# Substitutions in an antibody Fv against an archaeal VWFA domain-containing protein

The target is a VWFA domain-containing protein from Archaea, possibly a single domain of it: MEGIEKVSIGGKTPLSSALYNLILLARRERLRDRSLRIRAFLITDGKANVPLYGDIKDEIIRLGREIRRSNIELTIYDTRTSEIDPGISYIPLLSEAAGAKVYKV

The starting Fv, with its heavy chain (HC) and light chain (LC) each numbered sequentially: VH: QVQLVQSGAEVKKPGSSVKVSCKASGGIIRLYYISWVRQAPGQGLEWMGSIDLEDGKTNYAQKFQGRVTITADESTSTAYMELSSLRSEDTAVYYCARTDIGGKTHWGQGTLVTVSS VL: DIQMTQSPSSVSASVGDRVTITCRASQGISISVNWYQQKPGKAPKLLIYANSNLASGVPSRFSGSGSGTDFTLTISSLQPEDFATYYCQQNRYPPTFGQGTKVEIK

Predicted structure:
Amino acid sequence: MEGIEKVSIGGKTPLSSALYNLILLARRERLRDRSLRIRAFLITDGKANVPLYGDIKDEIIRLGREIRRSNIELTIYDTRTSEIDPGISYIPLLSEAAGAKVYKV
Amino acid sequence: QVQLVQSGAEVKKPGSSVKVSCKASGGIIRLYYISWVRQAPGQGLEWMGSIDLEDGKTNYAQKFQGRVTITADESTSTAYMELSSLRSEDTAVYYCARTDIGGKTHWGQGTLVTVSS
Amino acid sequence: DIQMTQSPSSVSASVGDRVTITCRASQGISISVNWYQQKPGKAPKLLIYANSNLASGVPSRFSGSGSGTDFTLTISSLQPEDFATYYCQQNRYPPTFGQGTKVEIK
């Protein structure tokens, strides 16, 4: 049995919160069906804005590792609109930590 | 479900120490911190320190550095806060708070510590 | 350390009024702000996390807005059960609280 979940980041929902909620959802669904395969699709520009205990990079690494540890197949759709977007994107860091595939939109 | 349950109220003499426990249930232990926050009567909230349960690292507010020790026991999901050299102005309600990555915070019920001679 | 300056210190308002409470951070904190409600003798209750997200079970009359250094909690139509003290908190390290705003209902 296979679950597909779309996670959209923008506006009011921080990236860290969305990733954390994904991990919690996966855990709850696997209590009901331990063999469940979970695929998640994240649409984001990769900006993060709620660091806990100082270092947003550490936060993203921890979340990515937990996604990997949870056997969640994560695919990221990068919504950055131009090559000259000055904001820091954490998509590369998240992709490496979680083993996620990344596609530009 | 996240639940934080603290140990009961205590009455202490000046110069002694108090150790308050906070048992957290639920959550993903590698993805949250436990903080201790106190509130003196009629006063606001004051952060005392925190512990990161992934690696056991602690950070303390400078006001409490040297008097506060925060520890945790992962096997029981319990954090502890010990405050030494108690004074009457340490009379307060002491809260534990769990902050998950992403910013959601869950509070214990509070523990009244009364310091009186 | 990041200071949170909360205002006003108190407000007296009638049921149905719009109430706004502001917090100013001493440096940019993006949206790393929580808002809490505390009633006498009770632990603080999370209302809003990450500036604008309602915690579970919180009525929609509560909202948060702002970014950077200036943040606002709004109660769109004050109810009798909203009599409480409200605190902002920044989530960067080390976390710090505003001084609190006591909301009194006339």

All structures and outcomes here are computed rather than measured, so read every effect on binding as a prediction.

## Round 1: HC E54D

Would HC E54D, in CDR-H2, be expected to disrupt binding to the target?

Result: No, predicted binding looks undisturbed. The glutamate rests against target R62, and the shorter aspartate keeps that contact while forming a salt bridge with it. HC I101 also picks up contact with target L52. These additions bring no clear benefit, and the starting design remains the best design so far.

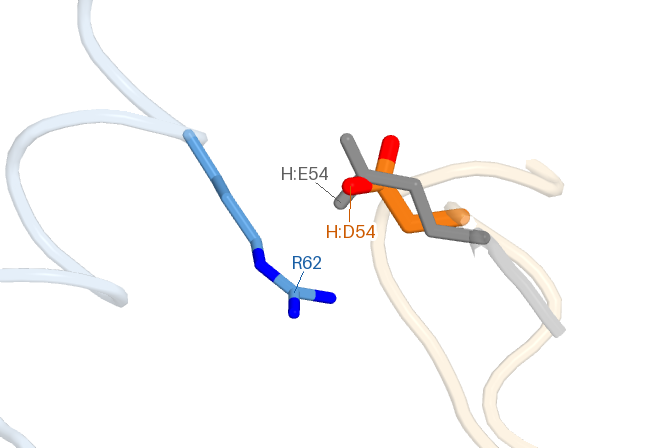
HC E54D beside target R62, with the old side chain in gray, the new one in orange and the target in blue. In every panel, a dashed line is a polar contact in that particular model; the text goes by what most predictions agree on, which may be fewer bonds.

## Round 2: HC G27N, HC T99V and LC Y93H

Are HC G27N, HC T99V and LC Y93H together likely to make the binder stickier toward the target?

Result: No, likely less sticky. Beforehand, HC G27 in CDR-H1 grazes target Y20, HC T99 in CDR-H3 has no consistent partner, and LC Y93 in CDR-L3 lies against target Y53. The variant cannot be placed reliably on the target, so its contacts are unknown. Losing the glycine's flexibility or the tyrosine's packing might matter, but no substitution can be singled out. All three are dropped.

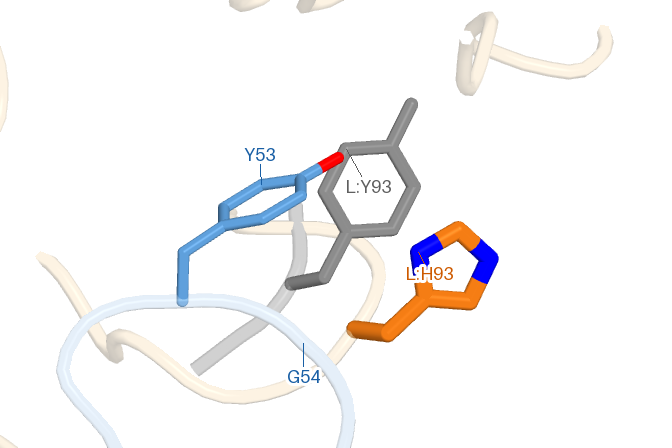
LC Y93H with target Y53 and G54.

## Round 3: HC D55N

Predict the direction in which HC D55N, in CDR-H2, shifts affinity for the target.

Result: Upward; affinity likely rises. Aspartate and asparagine both only skim target R62, so the contacts do not explain the gain. One possibility is that removing a charge eases repulsion in a loop that also carries HC D52 and E54. The substitution is carried forward.

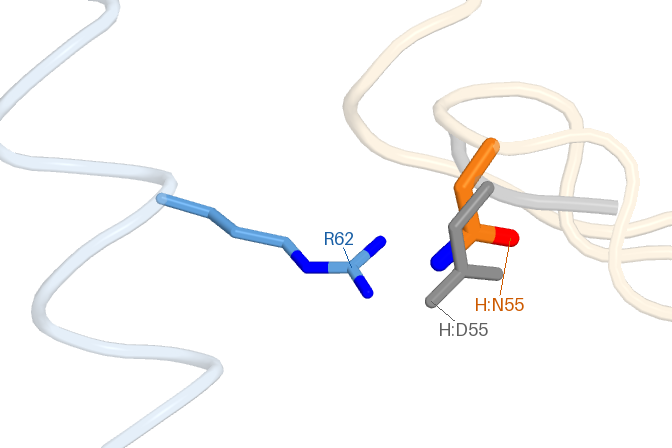
HC D55N near target R62.

## Round 4: HC Y33V, HC S50A and LC N91S

With HC Y33V, HC S50A and LC N91S, is modelled binding tightened or loosened?

Result: Greatly loosened, by the look of the prediction. The original residues all meet the same target loop. HC Y33 in CDR-H1 leans on target Y53, and HC S50 in CDR-H2 hydrogen-bonds to it. LC N91 in CDR-L3 touches target L52 and shares a backbone hydrogen bond with target Y53.

No dependable bound arrangement emerges for the variant. Shrinking these side chains together plausibly dismantles the pocket around the loop, though their separate effects are unknown. None is kept.

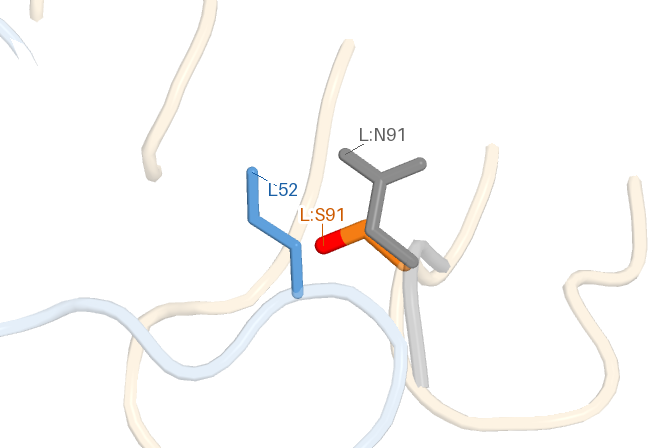
LC N91S with target L52, the variant overlaid on the earlier design's pose.

## Round 5: LC N53H

What is the expected affinity change for the LC N53H variant, altered in CDR-L2?

Result: None to speak of. The asparagine brushes target K12, T13 and P14. Histidine hydrogen-bonds to the K12 backbone and sets its ring against P14, while HC I101 gains contact with target L52. The histidine's contacts may be too peripheral to add much, and LC N53 stays.

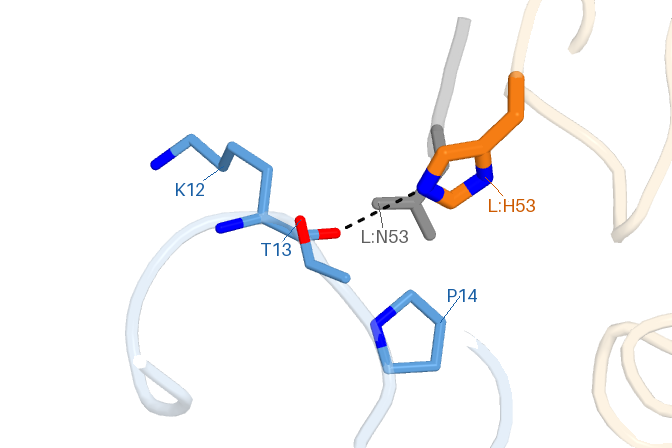
LC N53H alongside target K12, T13 and P14.

## Round 6: HC R30M

Would HC R30M, in CDR-H1, likely compromise the hold of the binder on the target?

Result: Unlikely; the predicted hold stays about the same. The arginine forms a salt bridge with target E66 and lies along target R69, but its positive charge is close to those of target R27 and R69. Methionine instead settles on the hydrophobic patch of target Y20, I23 and L24, and the binder shifts.

HC E54 gains a salt bridge with target R65, and HC I101 reaches target Y20. Meanwhile, HC I28 leaves target I23 and E66, and HC L31 leaves target Y20. Gains and losses appear to cancel, and HC R30 is retained.

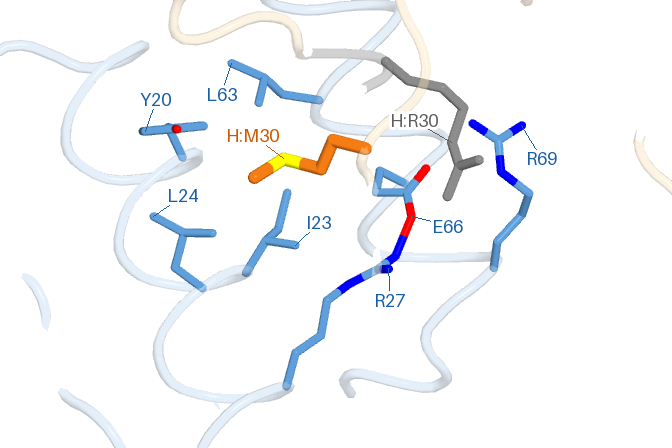
HC R30M among target Y20, I23, L24, R27, E66 and R69.

## Round 7: HC I101P

Would HC I101P, in CDR-H3, be expected to disrupt binding to the target?

Result: No, it enhances predicted binding. The isoleucine sits against target E59, R62 and L63, all on one helix. Proline keeps E59 and L63, extends to target S16, Y20 and L52, and hydrogen-bonds through its backbone to target S17. Its compact ring may hold the loop in a shape that fits between the helices.

Elsewhere, HC R30 gains a backbone hydrogen bond to target R62, and LC A50 meets target V50. The improvement comes despite lost hydrogen bonds from HC D100 to target Y20 and from HC G102 to target S17, and lost packing between LC N91 and target L52. The proline joins HC D55N in the best design so far.

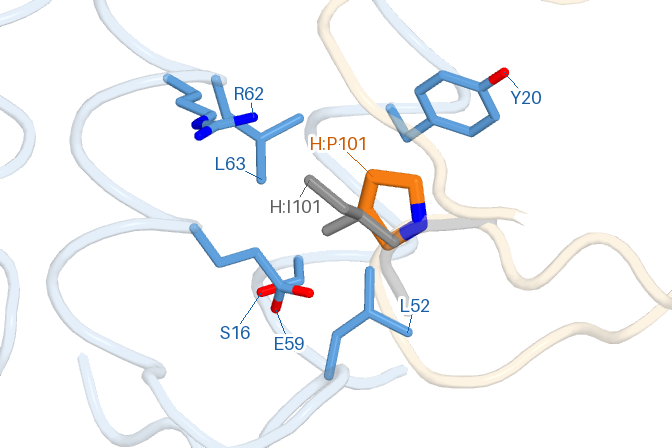
HC I101P with target S16, Y20, L52, E59, R62 and L63.

## Round 8: HC T99Y, HC G103A and LC N51A

Are HC T99Y, HC G103A and LC N51A together likely to make the binder stickier toward the target?

Result: Yes, likely stickier. In CDR-H3, HC T99 touches target L52, whereas the tyrosine lies against target Y53. HC G103 only skirts target V50 and L52, and alanine's methyl group makes proper contact with L52. LC position 51, in CDR-L2, has no lasting target contact before or after.

Hydrogen bonds return between HC D100 and target Y20 and between HC G102 and target S17, and HC Y33 trades contact with target L52 for a hydrogen bond to target D58. HC R30 loses its backbone bond to target R62, and HC P101 leaves target S16. Better enclosure of target L52 and Y53 may explain the gain, but the credit belongs to the set. All three are carried forward.

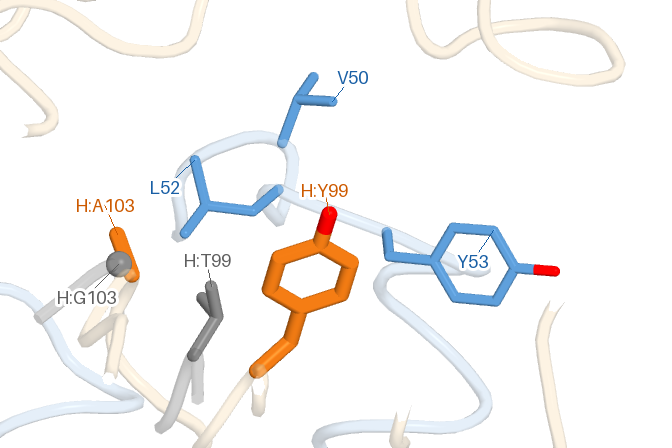
HC T99Y and HC G103A with target V50, L52 and Y53.

## Round 9: HC D100N

Predict the direction in which HC D100N, in CDR-H3, shifts affinity for the target.

Result: Downward; affinity likely drops. The aspartate both touches target Y20 and hydrogen-bonds to it. Asparagine keeps the contact without the bond, perhaps because a neutral amide is a weaker acceptor for the tyrosine hydroxyl. A new hydrogen bond between LC N53 and target N49 apparently does not compensate, and HC D100 stays.

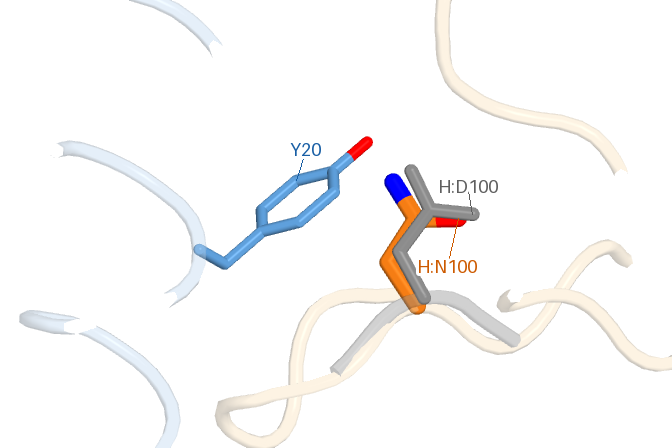
HC D100N next to target Y20.

## Round 10: HC Y99I

With HC Y99I, in CDR-H3, is modelled binding tightened or loosened?

Result: Sharply loosened, going by the prediction. The tyrosine rests on target Y53, and with isoleucine the binder finds no trustworthy placement. A branched aliphatic side chain may be a poor stand-in for the flat ring in this version of the loop. The substitution is discarded.

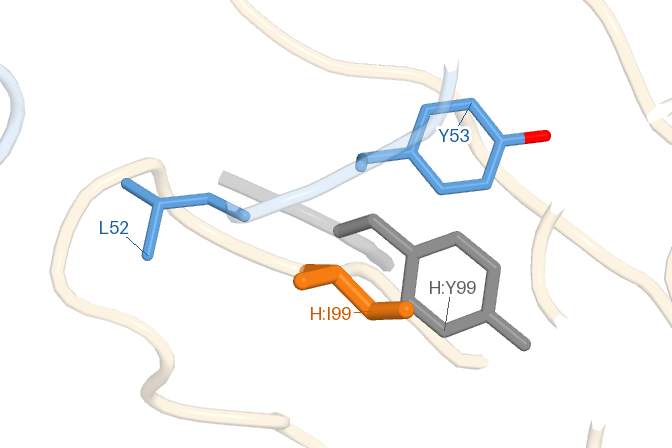
HC Y99I with target L52 and Y53.

## Round 11: HC D100E

What is the expected affinity change for the HC D100E variant?

Result: A decrease. Glutamate preserves the charge, the packing against target Y20 and the hydrogen bond to it, so the contacts do not account for the loss. Taken with the asparagine result, this suggests that the position needs both a carboxylate and a short reach. The aspartate is kept.

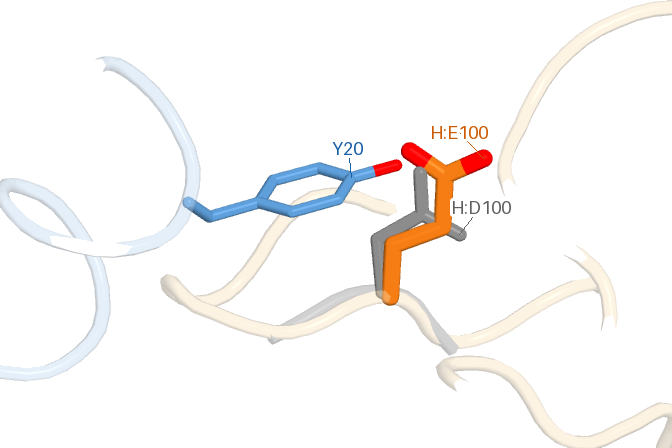
HC D100E next to target Y20.

## Round 12: LC I31T

Would LC I31T, in CDR-L1, likely compromise the hold of the binder on the target?

Result: Unlikely; the modelled hold stays much the same. Isoleucine sits against target V50, which the smaller, more polar threonine hardly reaches. LC Y49 also loses its hydrogen bond to target N49. These contacts seem to contribute little, and the best design so far is unchanged.

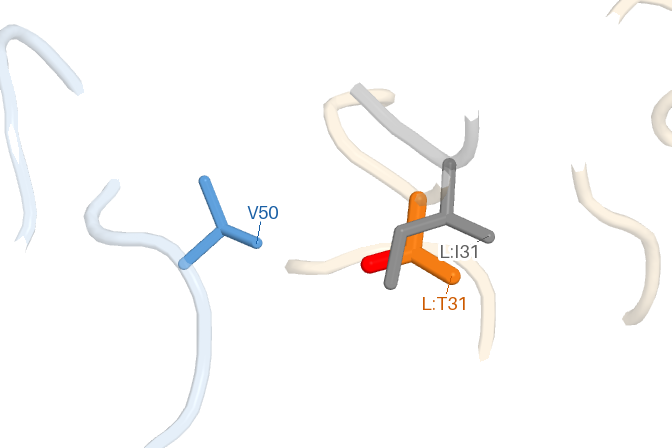
LC I31T beside target V50.

## Round 13: HC Y99L

Would HC Y99L be expected to disrupt binding to the target?

Result: Yes, predicted binding is severely disrupted. The ring that meets target Y53 is gone, and the variant's position is too uncertain to assign contacts. Leucine branches farther from the backbone than isoleucine yet also fares badly, suggesting that hydrophobic bulk alone cannot replace the tyrosine. HC Y99 stays.

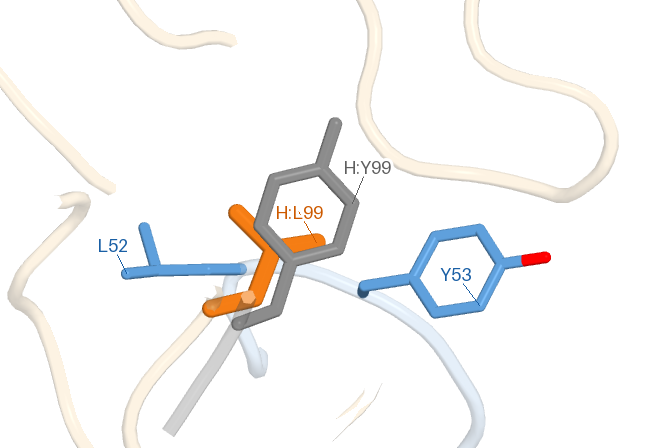
HC Y99L with target L52 and Y53.

## Round 14: HC R98E

Is HC R98E, at the base of CDR-H3, likely to make the binder stickier toward the target?

Result: No, likely far less sticky. The arginine makes only glancing contact with target Y20, and glutamate has no stable target partner. Although HC I28 gains contact with target Y20, HC D100 loses its hydrogen bond there, HC N59 loses its bond to target Y53, and HC A103 leaves target L52. The arginine may support the loop's shape, which a negative charge near HC D100 could upset. The substitution is rejected.

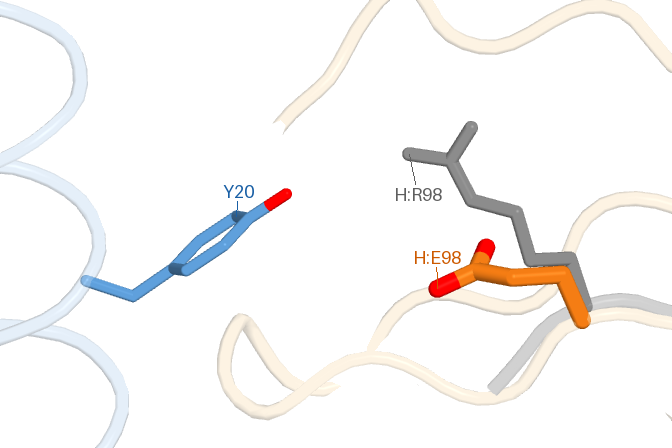
HC R98E near target Y20.

## Round 15: HC R30W

Predict the direction in which HC R30W, in CDR-H1, shifts affinity for the target.

Result: Downward; affinity likely drops. Tryptophan gives up the salt bridge with target E66 and the contact with target R69, and merely grazes target R27. HC L31 loses contact with target L63, and hydrogen bonds from HC N59 to target Y53 and from HC G102 to target S17 disappear. Methionine loses the salt bridge without penalty, so the likelier problem is that the bulky ring finds no replacement packing. HC R30 stays.

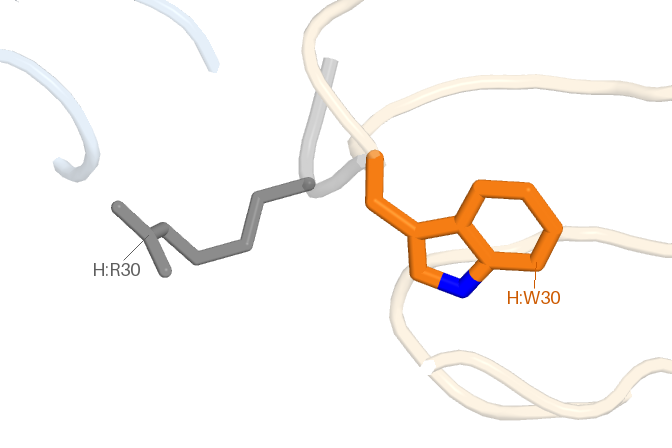
HC R30W, with the old binder overlaid on the new pose and no target residue close enough to draw.

## What this target wants from a binder

The overall best design comes from round 8 and carries HC D55N, T99Y, I101P and G103A with LC N51A: VH: QVQLVQSGAEVKKPGSSVKVSCKASGGIIRLYYISWVRQAPGQGLEWMGSIDLENGKTNYAQKFQGRVTITADESTSTAYMELSSLRSEDTAVYYCARYDPGAKTHWGQGTLVTVSS VL: DIQMTQSPSSVSASVGDRVTITCRASQGISISVNWYQQKPGKAPKLLIYAASNLASGVPSRFSGSGSGTDFTLTISSLQPEDFATYYCQQNRYPPTFGQGTKVEIK

It is predicted to bind far better than the start, with moderate confidence in the modelled interface.

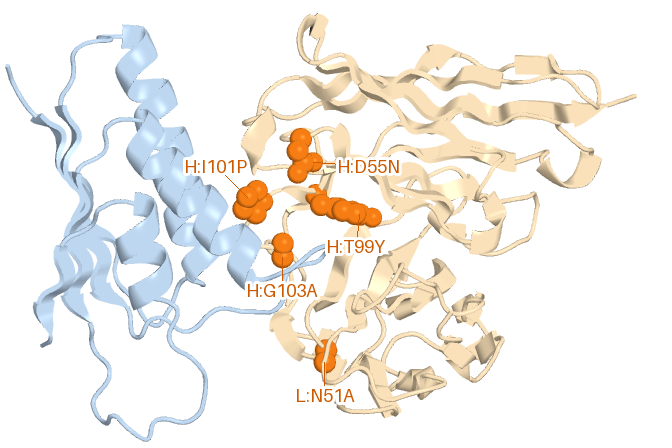
The whole final complex, with the target pale blue, the binder pale orange and side chains that differ from the start as orange spheres.

The predictions favor a close-fitting pocket around the target's L52 and Y53. HC Y33, W47, S50, N59 and Y99 and LC P95 surround Y53 with rings and hydrogen-bond partners, while HC A103 and T105 and LC N34, L46, Y49 and N91 enclose L52. In the final loop, HC position 99 strongly prefers tyrosine to leucine or isoleucine, although earlier designs accommodate threonine.

Along the target's helices, they favor proline at HC 101 and aspartate at HC 100, both against target Y20, with arginine kept at HC 98. Hydrophobic HC I28 and L31 cover the helical surface, and acidic HC D52 and E54 pair with target R62, while nearby HC 55 does better as neutral asparagine.

There is some latitude for methionine at HC 30, aspartate at HC 54, threonine at LC 31 and histidine at LC 53. The predictions argue against reversing the charge at HC 98, neutralizing or lengthening HC D100, placing tryptophan at HC 30, or shrinking several pocket residues around target Y53 at once.